# Editing a nanobody against guanylate kinase

The target is guanylate kinase from Eubacteriales: MTASPNKKGTLFVLSGPSGAGKGTLIQRVFELDNSFYYSVSATTREMREGEQDGVNYFFLTREKFEELINKNELLEYTEFCGNYYGTPTRMIDEKLNNGISVILEIETDGASQIKKKRPDCKSIFILPPSYEVLAHRLKKRNTETEEKIQRRLARAKEELLEAEKYDFKVINDELETAAQELLDILKNN

The starting nanobody, numbered sequentially along its chain, is: EVQLVESGGGVVQPGGSLRLSCAASGFTLGAYNTYWYRQAAGIERELIAAITVNGVTYYVDSVKGRFTISRDNSENTMYLQMNSLRAEDTGLYYCARQPIYRNPDDDDPPPDSWGQGTLVTVSS

Here is the predicted structure of the unmutated complex.
């Protein structure tokens, strides 16, 4: 089914545990189809050597960021180590209203905030290859105790339960297969 | 294999113009944030211009208004048009790519691929 003319873009919220390979997966998707807008976050931390405003982040003063909070102009925000991080609403809505779908890579807390404000967003959870692959890798390492291995396996099971809250799940095992699956989700929603 | 190859450098008089090219192979250039860096003799490499995956451009103050970064996705090539060249623009010019993702818990990954550079000399 083809989309109707002038259809608004879709907000895709992409999350997953550290180590799932979200970044490499998104990068590969853009190599296959770069028609999506990749959202750039705002922060109050100082710009580092090699960074550029509007490239890595939108670098704001704390006062300007707090103005956005007070005006309810953020989809989500958090504070980490004395600095704010968040997603300004205006740029996202401009892209969506122009029929451009948006990919927002974000932590689970941010994703929850966005789903509350935008229930029509499509949330995607990226999972590591498998529980058994993780367990196999841990047991092949001679430096870890059985107790530590079981603790990490228990955490992986909890992460699977978190994934049930999301509209879609993608297991990042073979990069090309996972990228095509993610791209199919992005293009059909 | 990922490759970036710069070309278009040369000797030019002050006030002159050059256009540098950065040809990419092994990856889609428009899927990355991409950069031009400049290295003068005895000085650390400095970022001078960027074009993001979203097509947003950035310039350091010393080149703003004189240099224009652009990308031709059909040629998989990035360009740097350099006008009103000055002696202080002399140096090796490198292109580089950087993965597009960021995470507030992590530092940005550094650029992960670089060209070998093309020399620009501005002298009378």
């Amino acid at each position: 089914m083809t989309a109707s003319p002038n259809k608004k873009g879709t907000l895709f919220v992409l999350s997953g545990p550290s180590g799932a390979g979200k970044g490499t997966l998104i990068q590969r998707v853009f190599e296959l189809d770069n028609s999506f807008y990749y959202s750039v976050s705002a922060t109050t931390r100082e710009m580092r050597e090699g960074e550029q405003d509007g490239v890595n982040y939108f670098f704001l003063t704390r006062e300007k960021f707090e103005e956005l909070i007070n005006k309810n102009e953020l989809l989500e925000y958090t504070e980490f180590c004395g600095n704010y991080y968040g997603t300004p609403t205006r740029m996202i809505d401009e892209k969506l209203n122009n029929g451009i779908s948006v990919i927002l890579e974000i932590e689970t807390d941010g994703a929850s905030q966005i789903k509350k404000k935008r229930p029509d967003c499509k949330s995607i959870f990226i999972l590591p290859p498998s529980y058994e692959v993780l367990a196999h890798r841990l047991k092949k390492r001679n430096t870890e105790t059985e107790e530590k291995i079981q603790r990490r396996l228990a955490r992986a099971k909890e992460e699977l339960l978190e994934a049930e809250k999301y509209d879609f799940k993608v297991i990042n095992d073979e990069l090309e297969t996972a990228a095509q699956e993610l791209l199919d989700i992005l293009k059909n929603n | 294999e990922v490759q970036l190859v710069e070309s278009g450098g040369g000797v030019v008089q002050p006030g002159g113009s050059l256009r540098l090219s950065c040809a990419a192979s092994g990856f889609t250039l428009g899927a990355y944030n991409t950069y031009w860096y400049r290295q003068a003799a005895g000085i650390e490499r400095e970022l001078i211009a960027a074009i993001t995956v979203n097509g947003v451009t950035y310039y350091v103050d010393s080149v703003k208004g004189r240099f224009t970064i652009s990308r031709d996705n059909s040629e998989n090539t990035m360009y740097l048009q350099m006008n009103s060249l000055r002696a202080e623009d002399t140096g090796l010019y490198y292109c580089a790519r950087q993965p597009i993702y960021r995470n507030p818990d992590d530092d940005d990954p550094p650029p992960d691929s670089w060209g070998q550079g093309t020399l620009v000399t501005v002298s009378s």

Every structure and outcome here reflects a computed prediction of the interface, not a laboratory measurement.

## CDR3 and the target's strands

The first candidate combines P104R and D106S in CDR3, and it is a better predicted binder than the start. Neither original residue keeps a steady hold on the target. R104, by contrast, forms salt bridges with target E76 and E107, hydrogen bonds to S41 and lies against Y85, while the binder's S106 only grazes target R48. A long, positive side chain suits this acidic patch and probably explains the gain, although the edits are not tested separately. Both carry forward in the current lead.

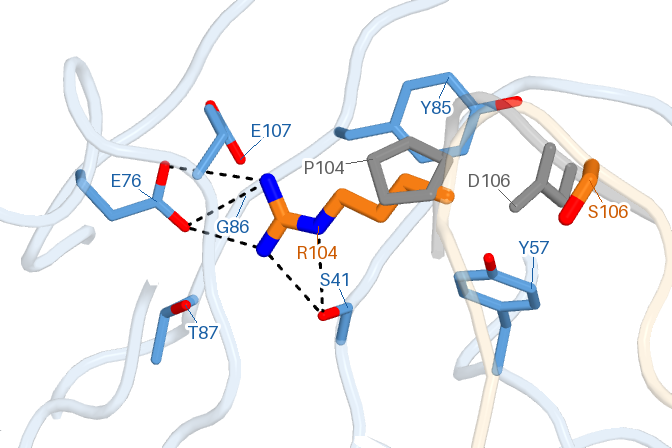
P104R and D106S near target S41, E76, Y85 and E107, with old side chains in gray, new ones in orange and target residues in blue. The close-ups each come from a single predicted structure, whose polar contacts are dashed; the description keeps to bonds found in a majority of the models.

Pairing A31L in CDR1 with R104N is predicted to be strongly deleterious. In the current lead, A31 fits against target F30 and E31, and its backbone hydrogen bonds to Q27. Leucine may crowd that spot, and asparagine lacks the charge behind R104's salt bridges. The candidate cannot be placed reliably on the target, so both explanations are inferences.

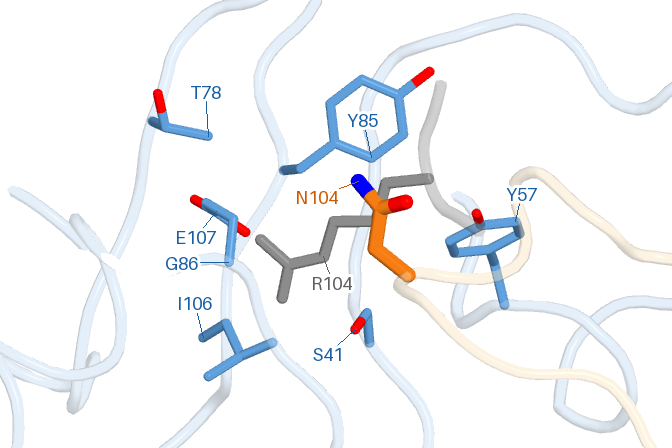
R104N, laid onto the earlier design's pose, near target S41, Y57, Y85 and E107.

D105Y, alone in CDR3, gives a far better predicted binder. The aspartate touches only target F80, whereas the tyrosine spreads across T78, F80 and Y85. A broad ring likely matches this aromatic surface better than a short, charged side chain does. Y105 joins the current lead.

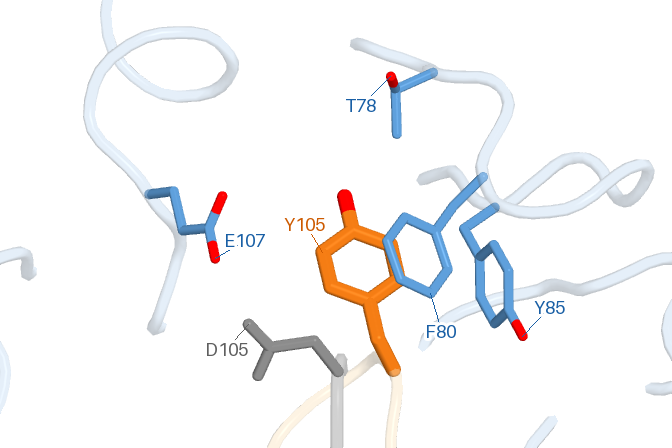
D105Y beside target T78, F80, Y85 and E107.

## Around the target helix

The CDR1 edit Y32N makes a much poorer predicted binder. Y32 rests on Q27 and E31 in a target helix and hydrogen bonds to E31, but asparagine hardly reaches Q27. The backbone bond from binder G30 to target N34 also disappears, and contacts shift around binder Y35 and Y58. The tyrosine appears to help seat the loop, and it stays.

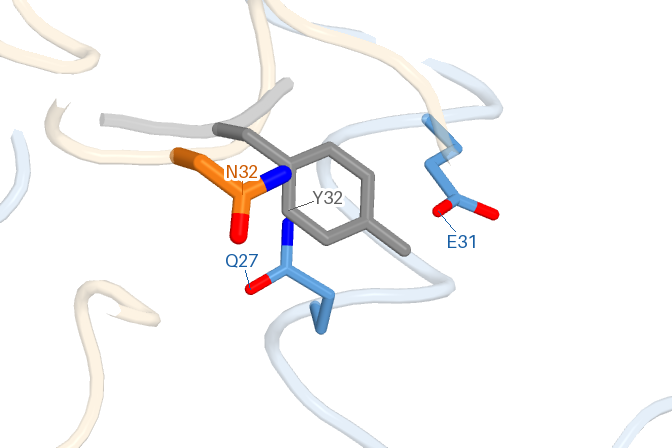
Y32N next to target Q27 and E31.

Two CDR3 edits, I100V and Y105V, are together predicted to be strongly deleterious. V100 preserves isoleucine's backbone bond to target Q27 and its packing against F30 and Y38. V105 still meets target F80 and Y85 but no longer reaches T78. Nearby, binder R104 loses a hydrogen bond to target T87 while gaining a salt bridge with E107. The smaller side chains may fill their sites less completely, though neither edit can be blamed alone.

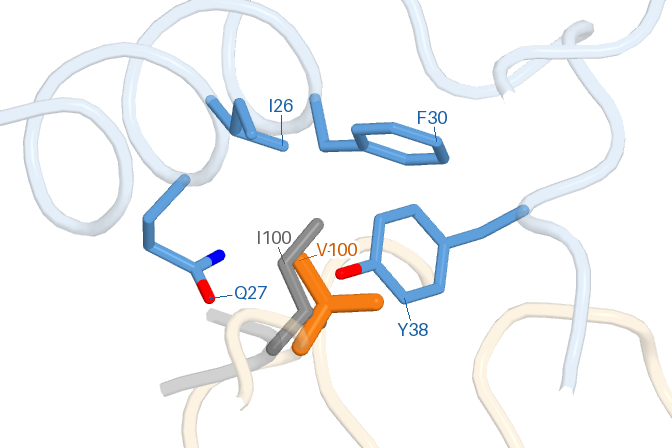
I100V among target I26, Q27, F30 and Y38.

With G30N and A31N in CDR1, the candidate is a far poorer predicted binder. The current lead uses the backbones of G30 and A31 to hydrogen bond with target N34 and Q27, respectively. Such a close approach may leave little room for larger side chains, and glycine may allow a bend that other residues resist. No dependable pose emerges to check either idea.

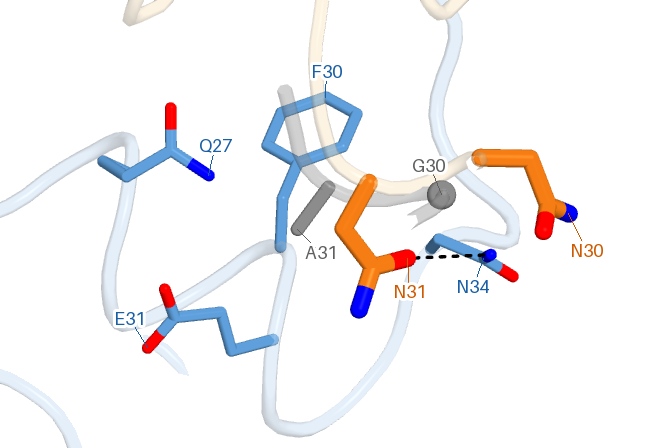
G30N and A31N with target Q27, F30, E31 and N34.

A31G together with the CDR2 edit T52S is predicted to be neutral. G31 gives up alanine's packing against target F30 and E31 but keeps the backbone bond to Q27. Serine touches target V55 just as threonine does. Each edit removes a methyl group, and the pair seems able to spare them. With no clear gain, the current lead keeps A31 and T52.

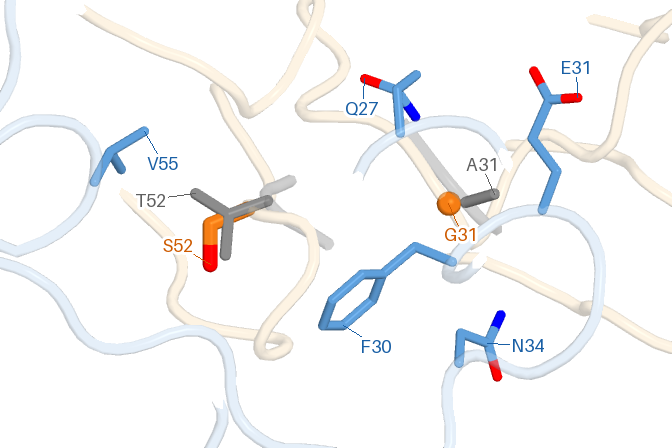
A31G and T52S with target Q27, F30, E31 and V55.

Combining T52L with I100V yields a much poorer predicted binder. L52 still touches target V55, and V100 retains target Q27 and F30 but loses Y38. In CDR2, N54 loses its hydrogen bond to the backbone of target Y38, and binder Y58 loses its bond to target Q52. The bulkier leucine might displace CDR2, or valine might be too short for its site; this pair cannot distinguish the two.

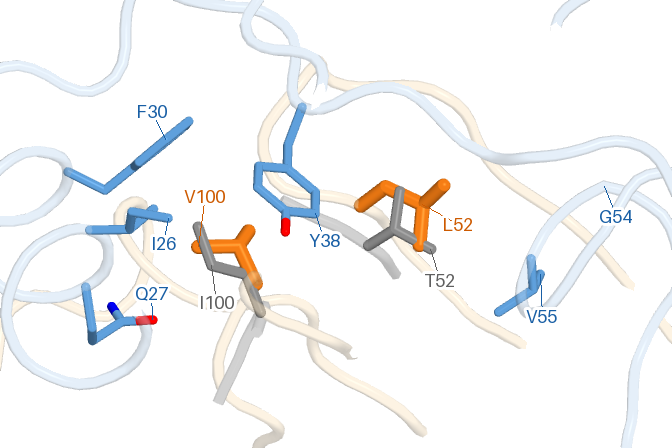
T52L and I100V with target Q27, F30, Y38 and V55.

G30N returns alongside A31Y, a combination predicted to be highly deleterious. As with the double asparagine, the nanobody has no trustworthy placement, so there are no new contacts to read. A large ring may not fit where alanine meets the target helix. Both candidates share G30N, however, so the loss of glycine could account for both outcomes.

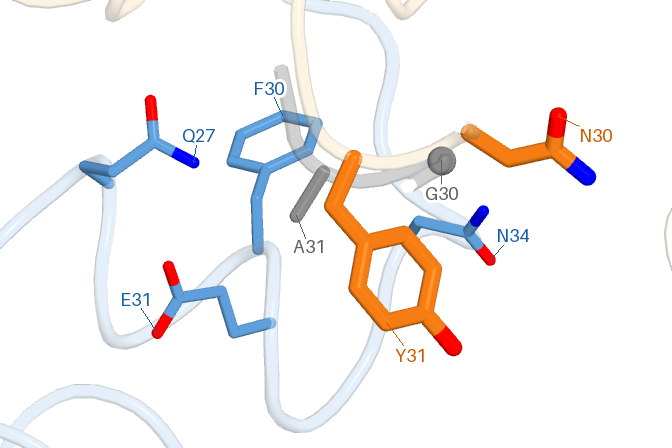
G30N and A31Y with target Q27, F30, E31 and N34.

Y32Q produces a far poorer predicted binder. Although longer than asparagine, glutamine only brushes target Q27 and does not replace tyrosine's contacts with E31. Binder G30, A31 and I100 all lose their backbone hydrogen bonds to the target, which suggests that position 32 helps position CDR3 as well as CDR1.

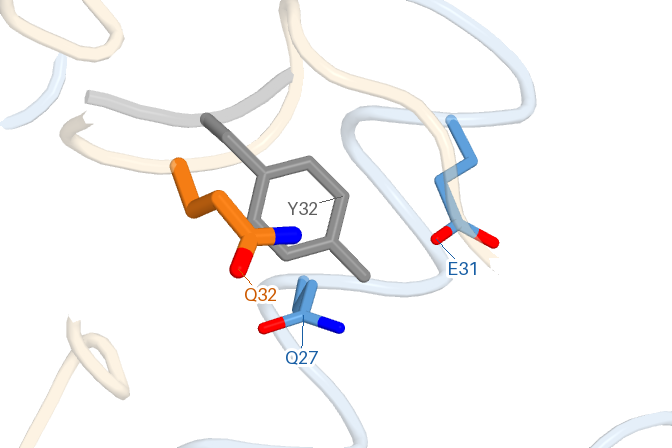
Y32Q next to target Q27 and E31.

At the same position, Y32H is predicted to be strongly deleterious. Histidine keeps a ring against target Q27, but both the packing and the hydrogen bond with E31 are gone. All three replacements lose target E31, so tyrosine's value probably lies in spanning both helix residues while offering a hydroxyl to the glutamate. The current lead retains Y32.

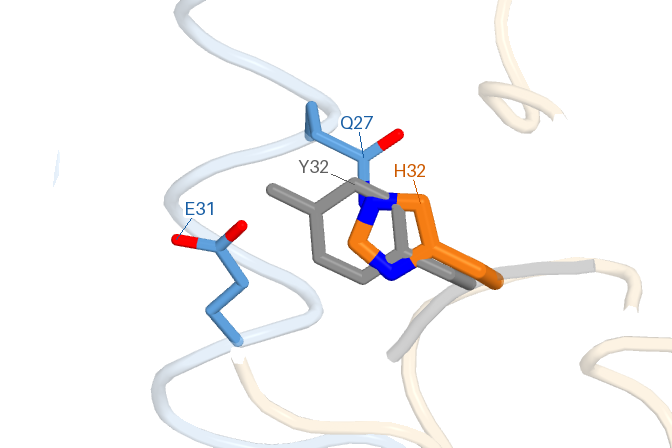
Y32H next to target Q27 and E31.

## The target's V55 loop and the surrounding interface

Y58K in CDR2 and D108T in CDR3 make a better predicted binder. Y58 touches and hydrogen bonds to target Q52; lysine gives up that bond but lies along Q52, G54 and V55. At binder position 108, threonine trades aspartate's hydrogen bond to target N56 for one to E51, and rests against both. Binder Y35 also gains contact with target V55, and binder Y105 with target E107.

This target loop is rich in acidic residues, so adding a positive charge and removing a negative one plausibly helps, though the credit cannot be divided. Both edits enter the current lead.

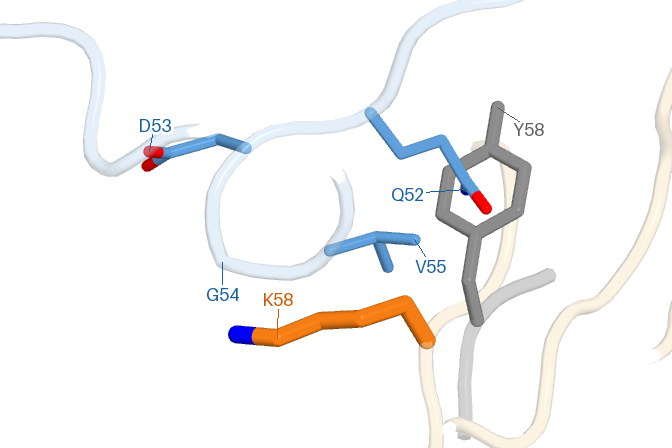
Y58K along target Q52, D53, G54 and V55.

The single edit Y105N is predicted to be deleterious. Tyrosine covers target T78, F80, Y85 and E107, while asparagine reaches only F80. The neighbouring binder residue S106 also loses its backbone bond to target Y57. Asparagine resembles the original aspartate without its charge, so tyrosine's advantage seems to involve surface coverage beyond simply being uncharged.

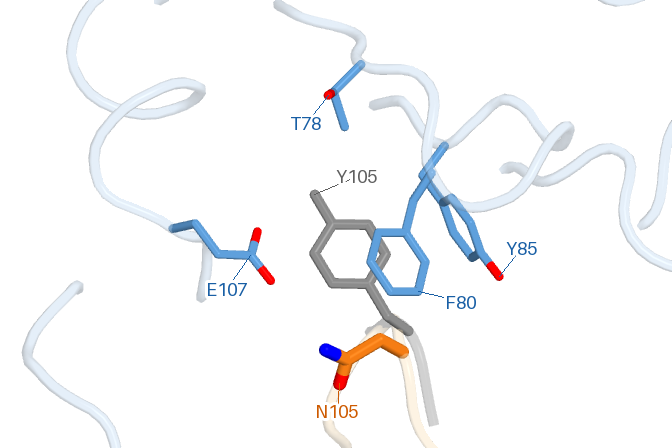
Y105N beside target T78, F80, Y85 and E107.

A candidate carrying Y35L in CDR1 and T52E in CDR2 is a much poorer predicted binder. Both original residues lean on target V55. L35 has no lasting target contact, while E52 still touches V55 but brings a negative charge toward an acidic loop. Either change could be costly, and new contacts from binder K58 and Y101 evidently do not compensate.

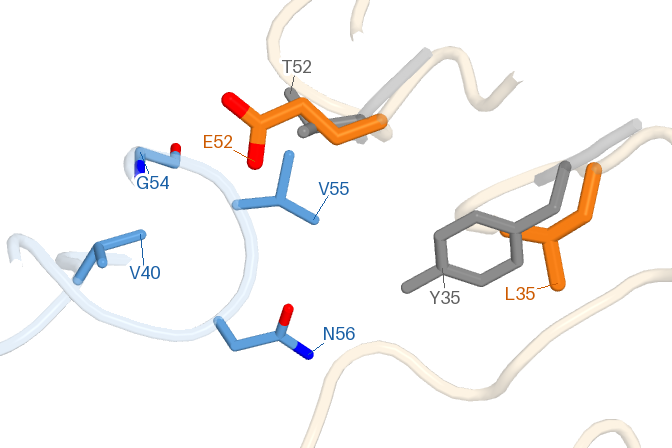
Y35L and T52E near target V40, G54, V55 and N56.

N54I in CDR2 with I100Y in CDR3 is predicted to be strongly deleterious. I54 stays against target Y37 but cannot make asparagine's hydrogen bond to the Y38 backbone. Y100 finds new contacts with target G23 and I26 and hydrogen bonds to Y38 and E105, yet it loses F30 and the backbone bond to Q27. Binder Y32 also stops packing against target E31. The new interactions may come at the expense of the nanobody's original seating, though the two edits are not isolated.

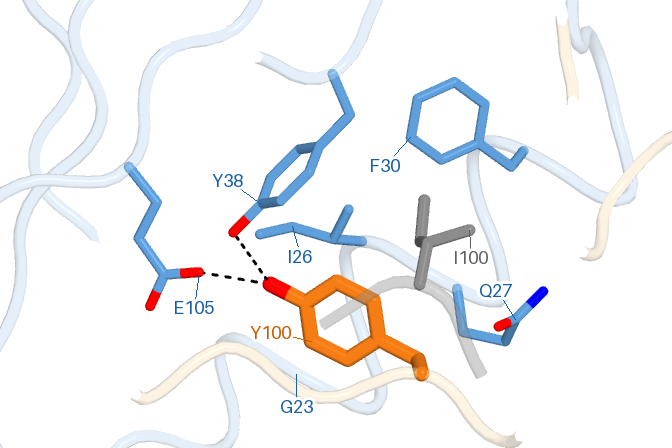
I100Y among target G23, I26, Q27, F30, Y38 and E105.

## The interface as a whole

The best design in the series carries Y58K, P104R, D105Y, D106S and D108T. It is a far better predicted binder than the start, and its interface is modelled with confidence.

Its sequence is: EVQLVESGGGVVQPGGSLRLSCAASGFTLGAYNTYWYRQAAGIERELIAAITVNGVTKYVDSVKGRFTISRDNSENTMYLQMNSLRAEDTGLYYCARQPIYRNRYSDTPPPDSWGQGTLVTVSS

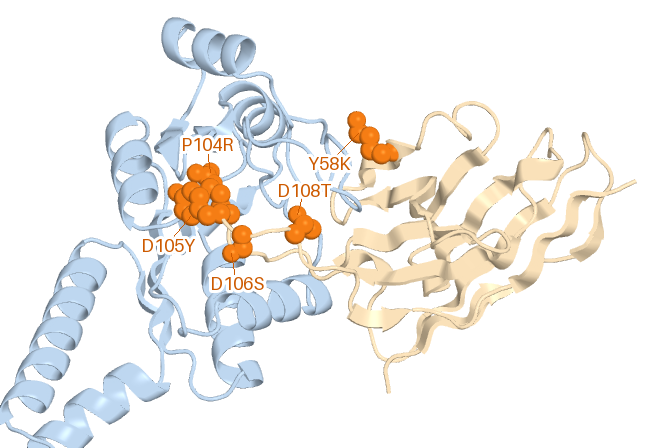
The whole complex, with the target in pale blue, the binder in pale orange and side chains that differ from the start as orange spheres.

On the target's strands, the predictions favor a long, positive side chain at binder position 104, reaching target E76, and a large aromatic one at 105, covering target T78, F80 and Y85. Tyrosine at 105 has the firmer support because single edits test it directly.

Along the target helix, they favor tyrosine at binder position 32, where asparagine, glutamine and histidine all fall far short. Paired edits also suggest keeping glycine at 30, alanine or glycine at 31, and isoleucine at 100, preserving backbone bonds to target N34 and Q27 and packing against F30.

Around the target's acidic loop, the predictions favor binder K58 with T108, along with Y35 and a small threonine or serine at 52 against target V55. Binder N54 supplies a polar side chain for the backbone of target Y38. These preferences also rest on paired edits. Overall, the predictions argue against shrinking the tyrosines at binder positions 32 and 105 and, more tentatively, against adding bulk at 30, 31 or 52, resizing I100, or pointing negative charge at the acidic loop.